# Side-chain swaps in a nanobody against ribonuclease H

The target is ribonuclease H from Chloroflexota, possibly a single domain of it: MFQVTLYSDGSCLGNPGPGGYAAVLDCNGRFKEITGGSDHTTNNRMELQAVIAGLQALKRRCLVTVVTDSQYVVTILNNGRAKANLELVKQLRQLTLHHDITVQHVPGHSGHEMNERCDRLANAAAKQRQQAVNPCQEVVPCAA

The starting nanobody, numbered sequentially rather than by an antibody scheme: EVQLVESGGGLVQAGGSLRLSCVASGIIISTNRVAWYRQPPGNERDWVATILGDSTGYADSVKGRFTVSRDNAKNTLYLQMNSLEPEDTATYYCWDNNRNIWGQGTLVTVSS

Computed backbone of the complex, before any changes:
Amino acid sequence: MFQVTLYSDGSCLGNPGPGGYAAVLDCNGRFKEITGGSDHTTNNRMELQAVIAGLQALKRRCLVTVVTDSQYVVTILNNGRAKANLELVKQLRQLTLHHDITVQHVPGHSGHEMNERCDRLANAAAKQRQQAVNPCQEVVPCAA
Amino acid sequence: EVQLVESGGGLVQAGGSLRLSCVASGIIISTNRVAWYRQPPGNERDWVATILGDSTGYADSVKGRFTVSRDNAKNTLYLQMNSLEPEDTATYYCWDNNRNIWGQGTLVTVSS
């Protein structure tokens, strides 16, 4: 069985507001980055989307360690009570049926290189959505 | 104190059916992520099916033939196995992901 570490982070500029998410998959030192964003969202929705995107990128059943600083994500992955974001929660839980899931909660900004990488990617994706909402600040796309 | 006990295994002809049971004690499994795995002779343990709440997932090799279900009143996980093939011969284990607890296994032998 393949072992994969899924690093994830979500970011939102104004909560609600433009947001971004990032997942970095690490399989034996081979990395894949997944990012995305939303024009109007919340921190918790972006945290869920990060894990969803990471799991969706897997093509086979894996032993997945999800590394997150979000207690909300930890609660959801451990089948705790969800009061909001029910469609994303259902989607996430359905994806987890196809893998062996272990959750590792890390304290926020504990100096982990991969957590910092996800934070930077998520923030960059959020800023890209903020610029799209304010098109008069449009710059050359490849400079973004 | 916490344990999972599988039962219902046995010898069956190809094309036949069996229903496996996994009774949990010391824990409540109704909201847990619980699964069936199997270990063919001389091979690694393979995932078969998972249930989480009302959602179920299956390995491609058993999809359409096997059904995982749960009886919350009896704190019991089931695996209904239909259209059995010799390749389904294995020791079947139940697993509670939340507690990382495995059962002892029940042997299923499918003769051709």
């Amino acid at each position: 069985m393949f072992q994969v570490t899924l690093y994830s982070d979500g970011s939102c500029l104004g909560n609600p507001g433009p947001g971004g998410y990032a997942a970095v998959l690490d399989c034996n030192g081979r990395f894949k980055e997944i990012t995305g964003g939303s024009d109007h969202t919340t921190n918790n929705r972006m945290e869920l989307q990060a894990v969803i995107a990471g799991l969706q990128a897997l093509k086979r059943r894996c032993l997945v360690t999800v590394v997150t600083d979000s207690q909300y994500v930890v609660t959801i992955l451990n089948n705790g009570r969800a009061k909001a974001n029910l469609e994303l929660v259902k989607q996430l839980r359905q994806l987890t049926l196809h893998h062996d899931i272990t959750v590792q909660h890390v304290p926020g900004h504990s100096g982990h290189e991969m957590n910092e990488r996800c934070d930077r990617l998520a923030n960059a994706a959020a800023k890209q959505r903020q610029q799209a909402v304010n098109p008069c600040q449009e710059v050359v796309p490849c400079a973004a | 104190e916490v344990q999972l006990v599988e039962s219902g295994g046995g010898l069956v002809q190809a094309g036949g059916s069996l229903r496996l049971s996994c009774v949990a004690s010391g824990i409540i499994i109704s909201t847990n992520r619980v699964a069936w795995y199997r270990q063919p002779p001389g091979n690694e343990r393979d995932w078969v099916a998972t249930i989480l709440g009302d959602s179920t997932g299956y390995a491609d090799s058993v999809k359409g033939r096997f059904t995982v279900s749960r009886d919350n009143a009896k704190n019991t996980l089931y695996l209904q196995m239909n259209s059995l093939e010799p390749e389904d011969t294995a020791t079947y284990y139940c697993w509670d992901n939340n507690r990382n607890i495995w059962g002892q296994g029940t042997l299923v032998t499918v003769s051709s």

Every structure and outcome here is computed, and nothing was measured in a lab.

1. Is L52G+Y58I an improvement over the starting design? No, it is a large predicted step backward. The binder's Leu52, in CDR2, rests against the target's Asn79 and Arg93, while its Tyr58 only grazes target His98. The variant cannot be placed reliably. Glycine removes a packing side chain altogether, a plausible cause, though either swap could contribute.

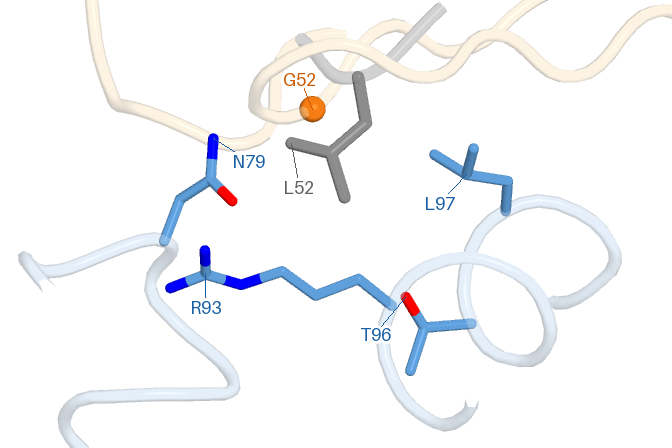
L52G near Asn79, Arg93, Thr96 and Leu97, with the old side chain gray, the new one orange and target residues blue. Throughout, dashed lines are the polar contacts of just the one model drawn; only those that persist from model to model count as bonds in the text.

2. Would R33V+I51N outcompete the starting design? No, it is expected to lose badly, with no dependable binding position. The binder's Arg33, in CDR1, hydrogen-bonds to the backbone of target Thr96, which valine's side chain cannot do. The other swap also puts a polar group where binder Ile51 brushes target Leu97.

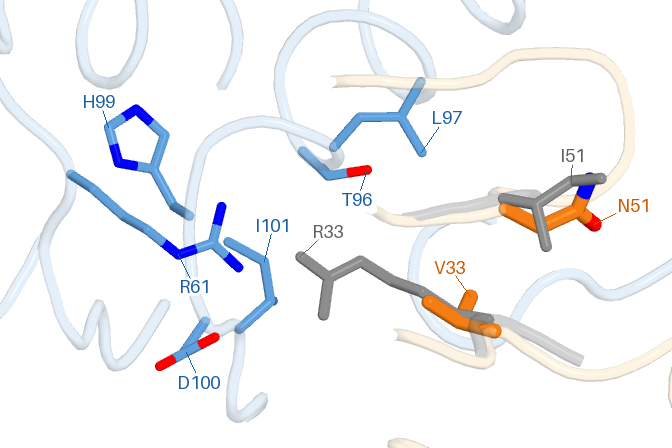
R33V+I51N laid onto the earlier design's pose, near target Thr96, Leu97 and Ile101.

3. Does S55D+T56I help or harm binding? It is predicted to help, and it becomes the running best. The binder's Ser55 hydrogen-bonded to target Gln94; Asp55 forms a salt bridge with target Lys90 and leans on Arg93. Binder Ile56 only skims target Leu97, and binder Leu52 loses its hold on target Asn79. An acid facing a basic patch is the likely benefit, although the swaps are not separated.

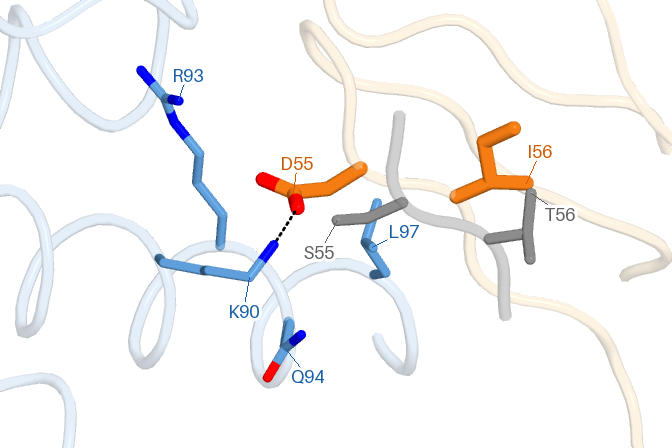
S55D+T56I beside target Lys90, Arg93, Gln94 and Leu97.

4. What does T50S+N97Q do to binding? It weakens predicted binding. The binder's Thr50 sits against target Leu97, whereas serine, a methyl group smaller, makes only glancing contact. In CDR3, Gln97 keeps Asn97's hydrogen bond to the backbone of target Ile101, but binder Arg33 stops packing against that residue. Either loss could matter.

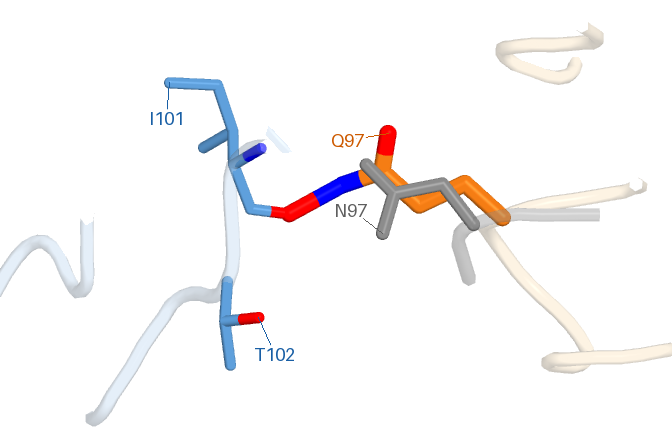
N97Q beside target Ile101 and Thr102.

5. Would T50V+D55N strengthen the binder's grip? No, the modelled grip is far weaker, and the binder's position becomes uncertain. Both swaps roughly preserve shape but change chemistry. Binder position 50, beside target Leu97, loses its hydroxyl, and position 55 loses the charge that pairs with target Lys90.

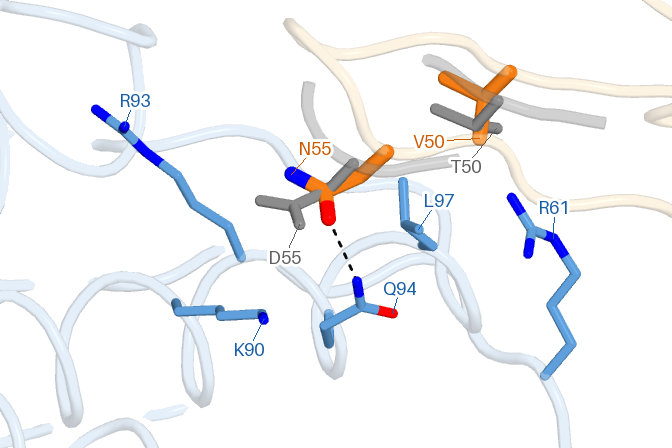
T50V+D55N near target Arg61, Lys90, Arg93 and Leu97.

6. Is N32S+V34L an improvement over the running best? Yes, a predicted improvement, and both swaps are carried forward. Neither CDR1 position touches the target consistently, before or after. Binder Leu52 regains target Asn79, while binder Trp47 and Asp55 lose packing against target Leu97 and Arg93, respectively. The loop may settle differently, but the contacts alone do not explain the gain.

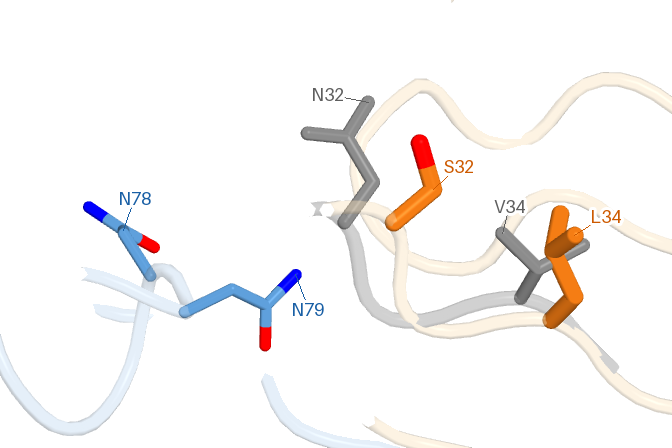
N32S+V34L near target Asn78 and Asn79.

7. Would N97Q alone outcompete the running best? No, it would be expected to lose. The binder's Gln97 retains the hydrogen bond to target Ile101's backbone and adds packing against Asp100, yet binder Arg33 again loses contact with Ile101. The longer side chain probably shifts the local fit, so an added contact need not be a net gain.

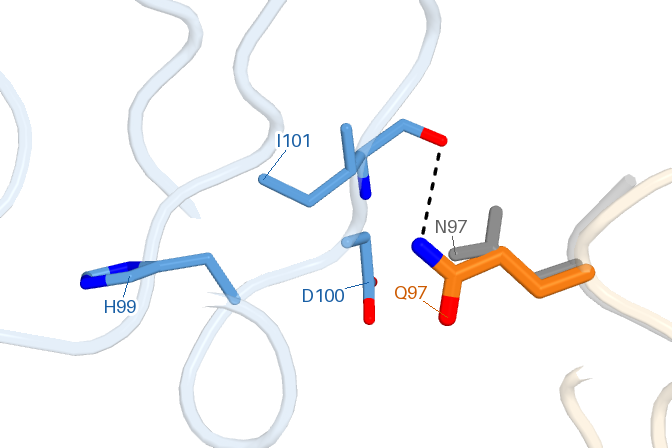
N97Q beside target His99, Asp100 and Ile101.

8. Does R33F help or harm? It harms predicted binding severely, leaving no trustworthy complex. In the running best, binder Arg33 hydrogen-bonds to target Thr96 and the backbone of Leu77, and lies against Ile101. Phenylalanine offers bulk but no hydrogen-bond donor. This lone swap suggests the site needs arginine's long, flexible reach and polar tip.

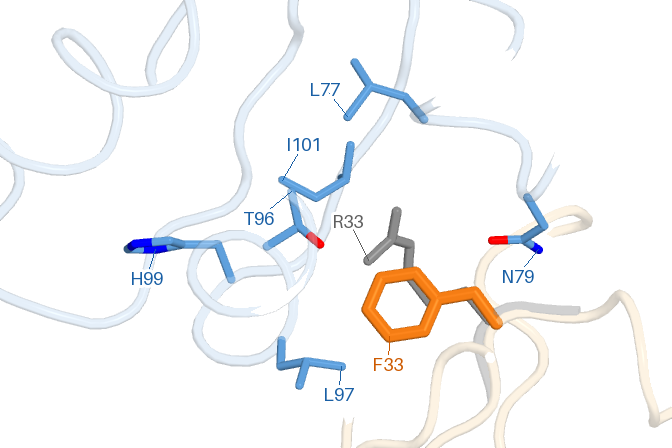
R33F laid onto the earlier design's pose, near target Leu77, Thr96 and Ile101.

9. What does R33L+D55S do to binding? It sharply weakens predicted binding, and no clear docking emerges. Leucine cannot supply binder Arg33's hydrogen bonds. Returning binder Asp55 to serine also gives up the salt bridge to target Lys90, at a position that now hydrogen-bonds to target Gln94 and touches Leu97.

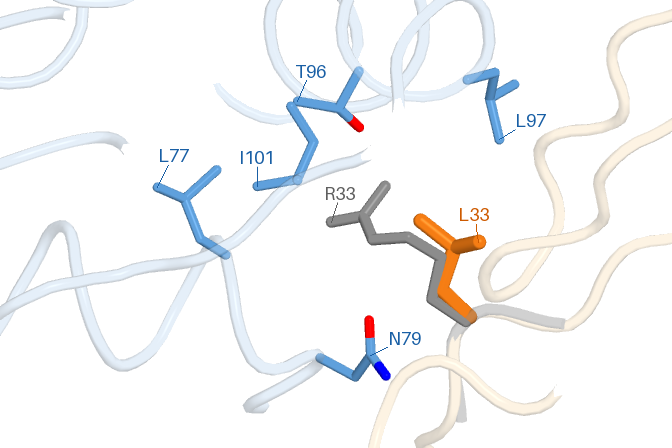
R33L laid onto the earlier design's pose, near target Leu77, Thr96 and Ile101.

10. Would Y58N+N97Y tighten the grip? No, it is predicted to loosen it greatly, with the binder's placement left in doubt. Binder Tyr58 has only a faint contact with target His98 to lose. Binder Asn97, however, bonds to the strand backbone at target Ile101, where a bulky ring may not fit. That agrees with the glutamine result, though this pair cannot confirm it.

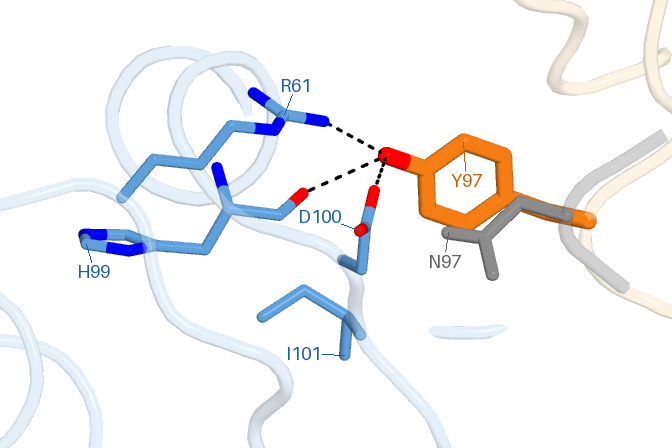
N97Y near target His99, Asp100 and Ile101.

11. Is R33Y+G57Y an improvement over the running best? No, it is a major computed setback, without a credible binding arrangement. Tyrosine can donate a hydrogen bond, but its rigid ring may not reproduce binder Arg33's links to target Leu77 and Thr96. Replacing binder Gly57 also adds considerable bulk near target Leu97.

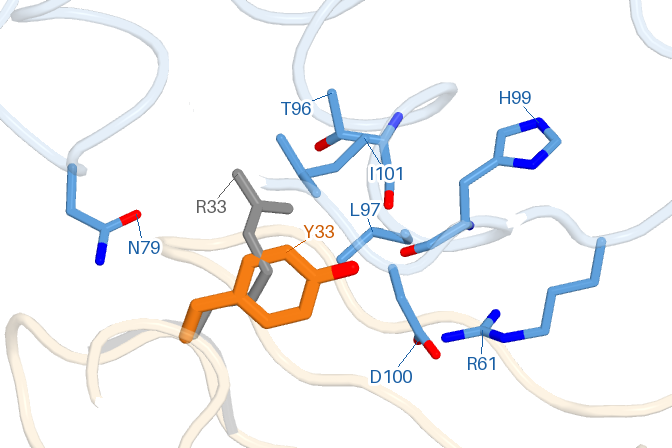
R33Y laid onto the earlier design's pose, near target Thr96, Leu97 and Ile101.

12. Would T31S+R33H outcompete the running best? No, it is expected to fall far behind, and its placement is unresolved. The binder's Thr31 now only brushes target Asn78 and Asn79, so serine looks the milder change. Histidine is shorter than arginine and usually neutral, so it probably cannot bridge target Leu77 and Thr96.

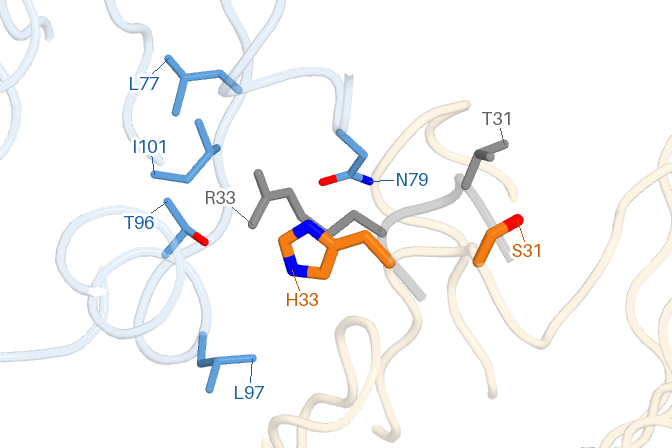
T31S+R33H near target Leu77, Asn79, Thr96 and Ile101.

13. Does R33N+N97D help or harm? It does heavy predicted harm, and the modelled complex is unreliable. Asparagine likely falls short of binder Arg33's hydrogen-bond partners. Aspartate at binder position 97 loses the amide donor beside target Ile101's backbone and brings negative charge near target Asp100.

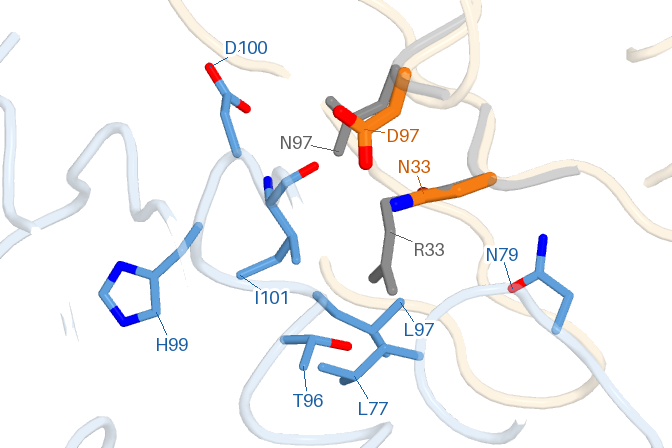
R33N+N97D laid onto the earlier design's pose, near target Leu77, Thr96, Asp100 and Ile101.

14. What does L52K do to binding? It greatly weakens predicted binding, with no convincing fit to the target. The binder's Leu52 nestles against target Asn79, close to Arg93. Lysine trades that branched, nonpolar surface for a positive charge in an already basic neighborhood. Lost packing would fit both this result and the earlier glycine variant.

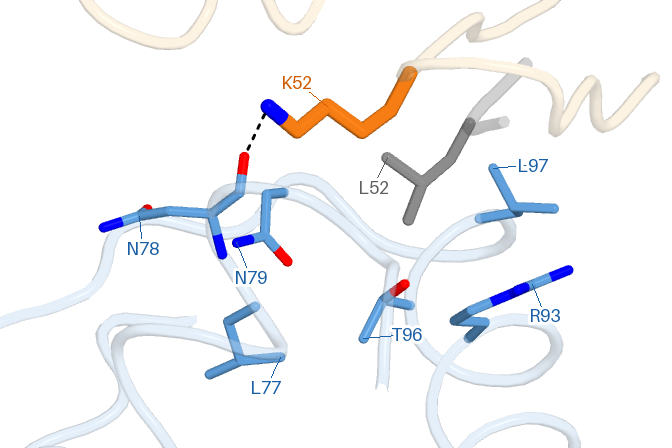
L52K near target Asn79, Arg93 and Leu97.

15. Would G53A strengthen the grip? Yes, the predicted grip is much stronger, and this becomes the running best. Binder Gly53 made no lasting contact, but alanine tucks against target Gly80, Arg81 and Arg93. Its binder neighbors gain too: Leu52 reaches target Gly80, Asp54 forms a salt bridge with Arg81, and Asp55 packs against Arg93 again. Binder Thr50 and Asp55 give up hydrogen bonds to target Arg61 and Gln94, respectively. The methyl group probably fills a gap and steadies CDR2.

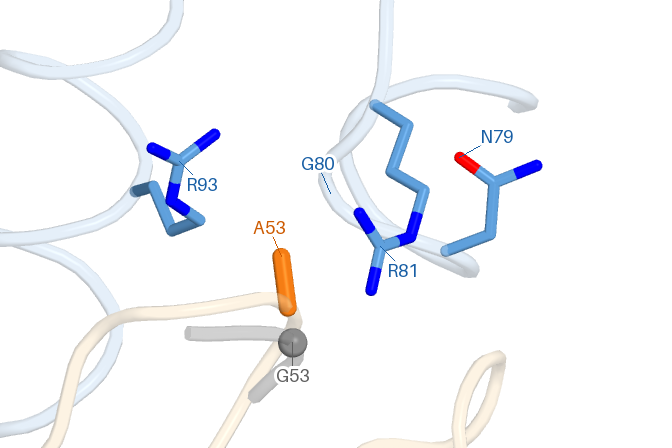
G53A beside target Asn79, Gly80, Arg81 and Arg93.

16. Is T31A+Y58L an improvement over the running best? No, it is predicted to be on par, and is not carried forward. Binder Ala31 grazes target Asn78 and Asn79 as threonine did, while binder Leu58 loses tyrosine's faint touch on target His98. Both positions appear peripheral.

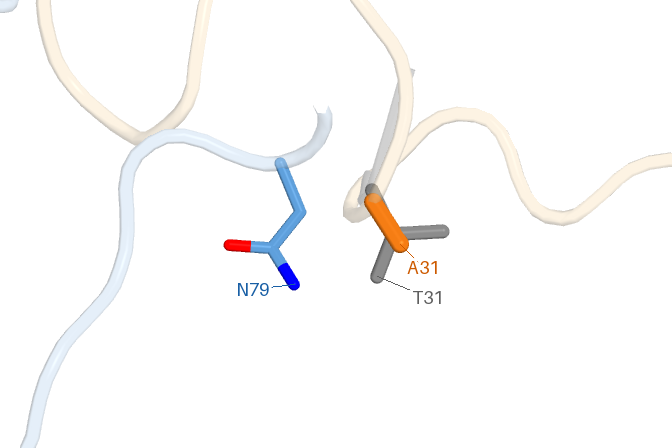
T31A beside target Asn79.

The best design overall is variant 15, which carries N32S+V34L+G53A+S55D+T56I. It has a confidently modelled interface and is predicted to bind far better than the starting design.

Its sequence is: EVQLVESGGGLVQAGGSLRLSCVASGIIISTSRLAWYRQPPGNERDWVATILADDIGYADSVKGRFTVSRDNAKNTLYLQMNSLEPEDTATYYCWDNNRNIWGQGTLVTVSS

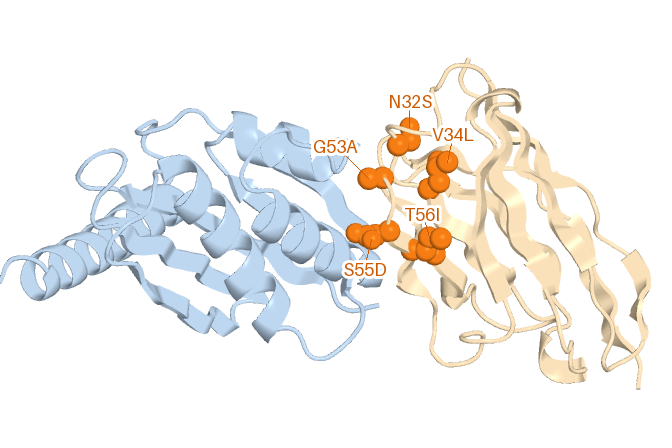
The whole final complex, with the target pale blue, the binder pale orange and side chains that differ from the start as orange spheres.

So what does this target want? The predictions favor a CDR2 that combines close packing with negative charge. The binder's Leu52 and small Ala53 fit against target Asn79, Gly80, Arg81 and Arg93. Binder Asp54 pairs with target Arg81, and binder Asp55 with target Lys90 and Arg93. The framework's Arg70 remains near target Arg81, a possible repulsion that no variant tests.

They also favor arginine at binder position 33, reaching target Leu77, Thr96 and Ile101, and a short amide at 97 for the backbone of target Ile101. Binder Thr50 covers target Leu97. The framework contributes aromatic support, with Tyr37 hydrogen-bonding to target Asp100 and Trp47 resting on target Arg61 and His98.

The predictions argue against replacing binder Arg33, lengthening Asn97 or putting lysine at 52. Shrinking Leu52, altering Thr50 and neutralizing Asp55 also look risky, though each is seen only alongside another swap. Binder positions 31 and 58 appear to leave more freedom.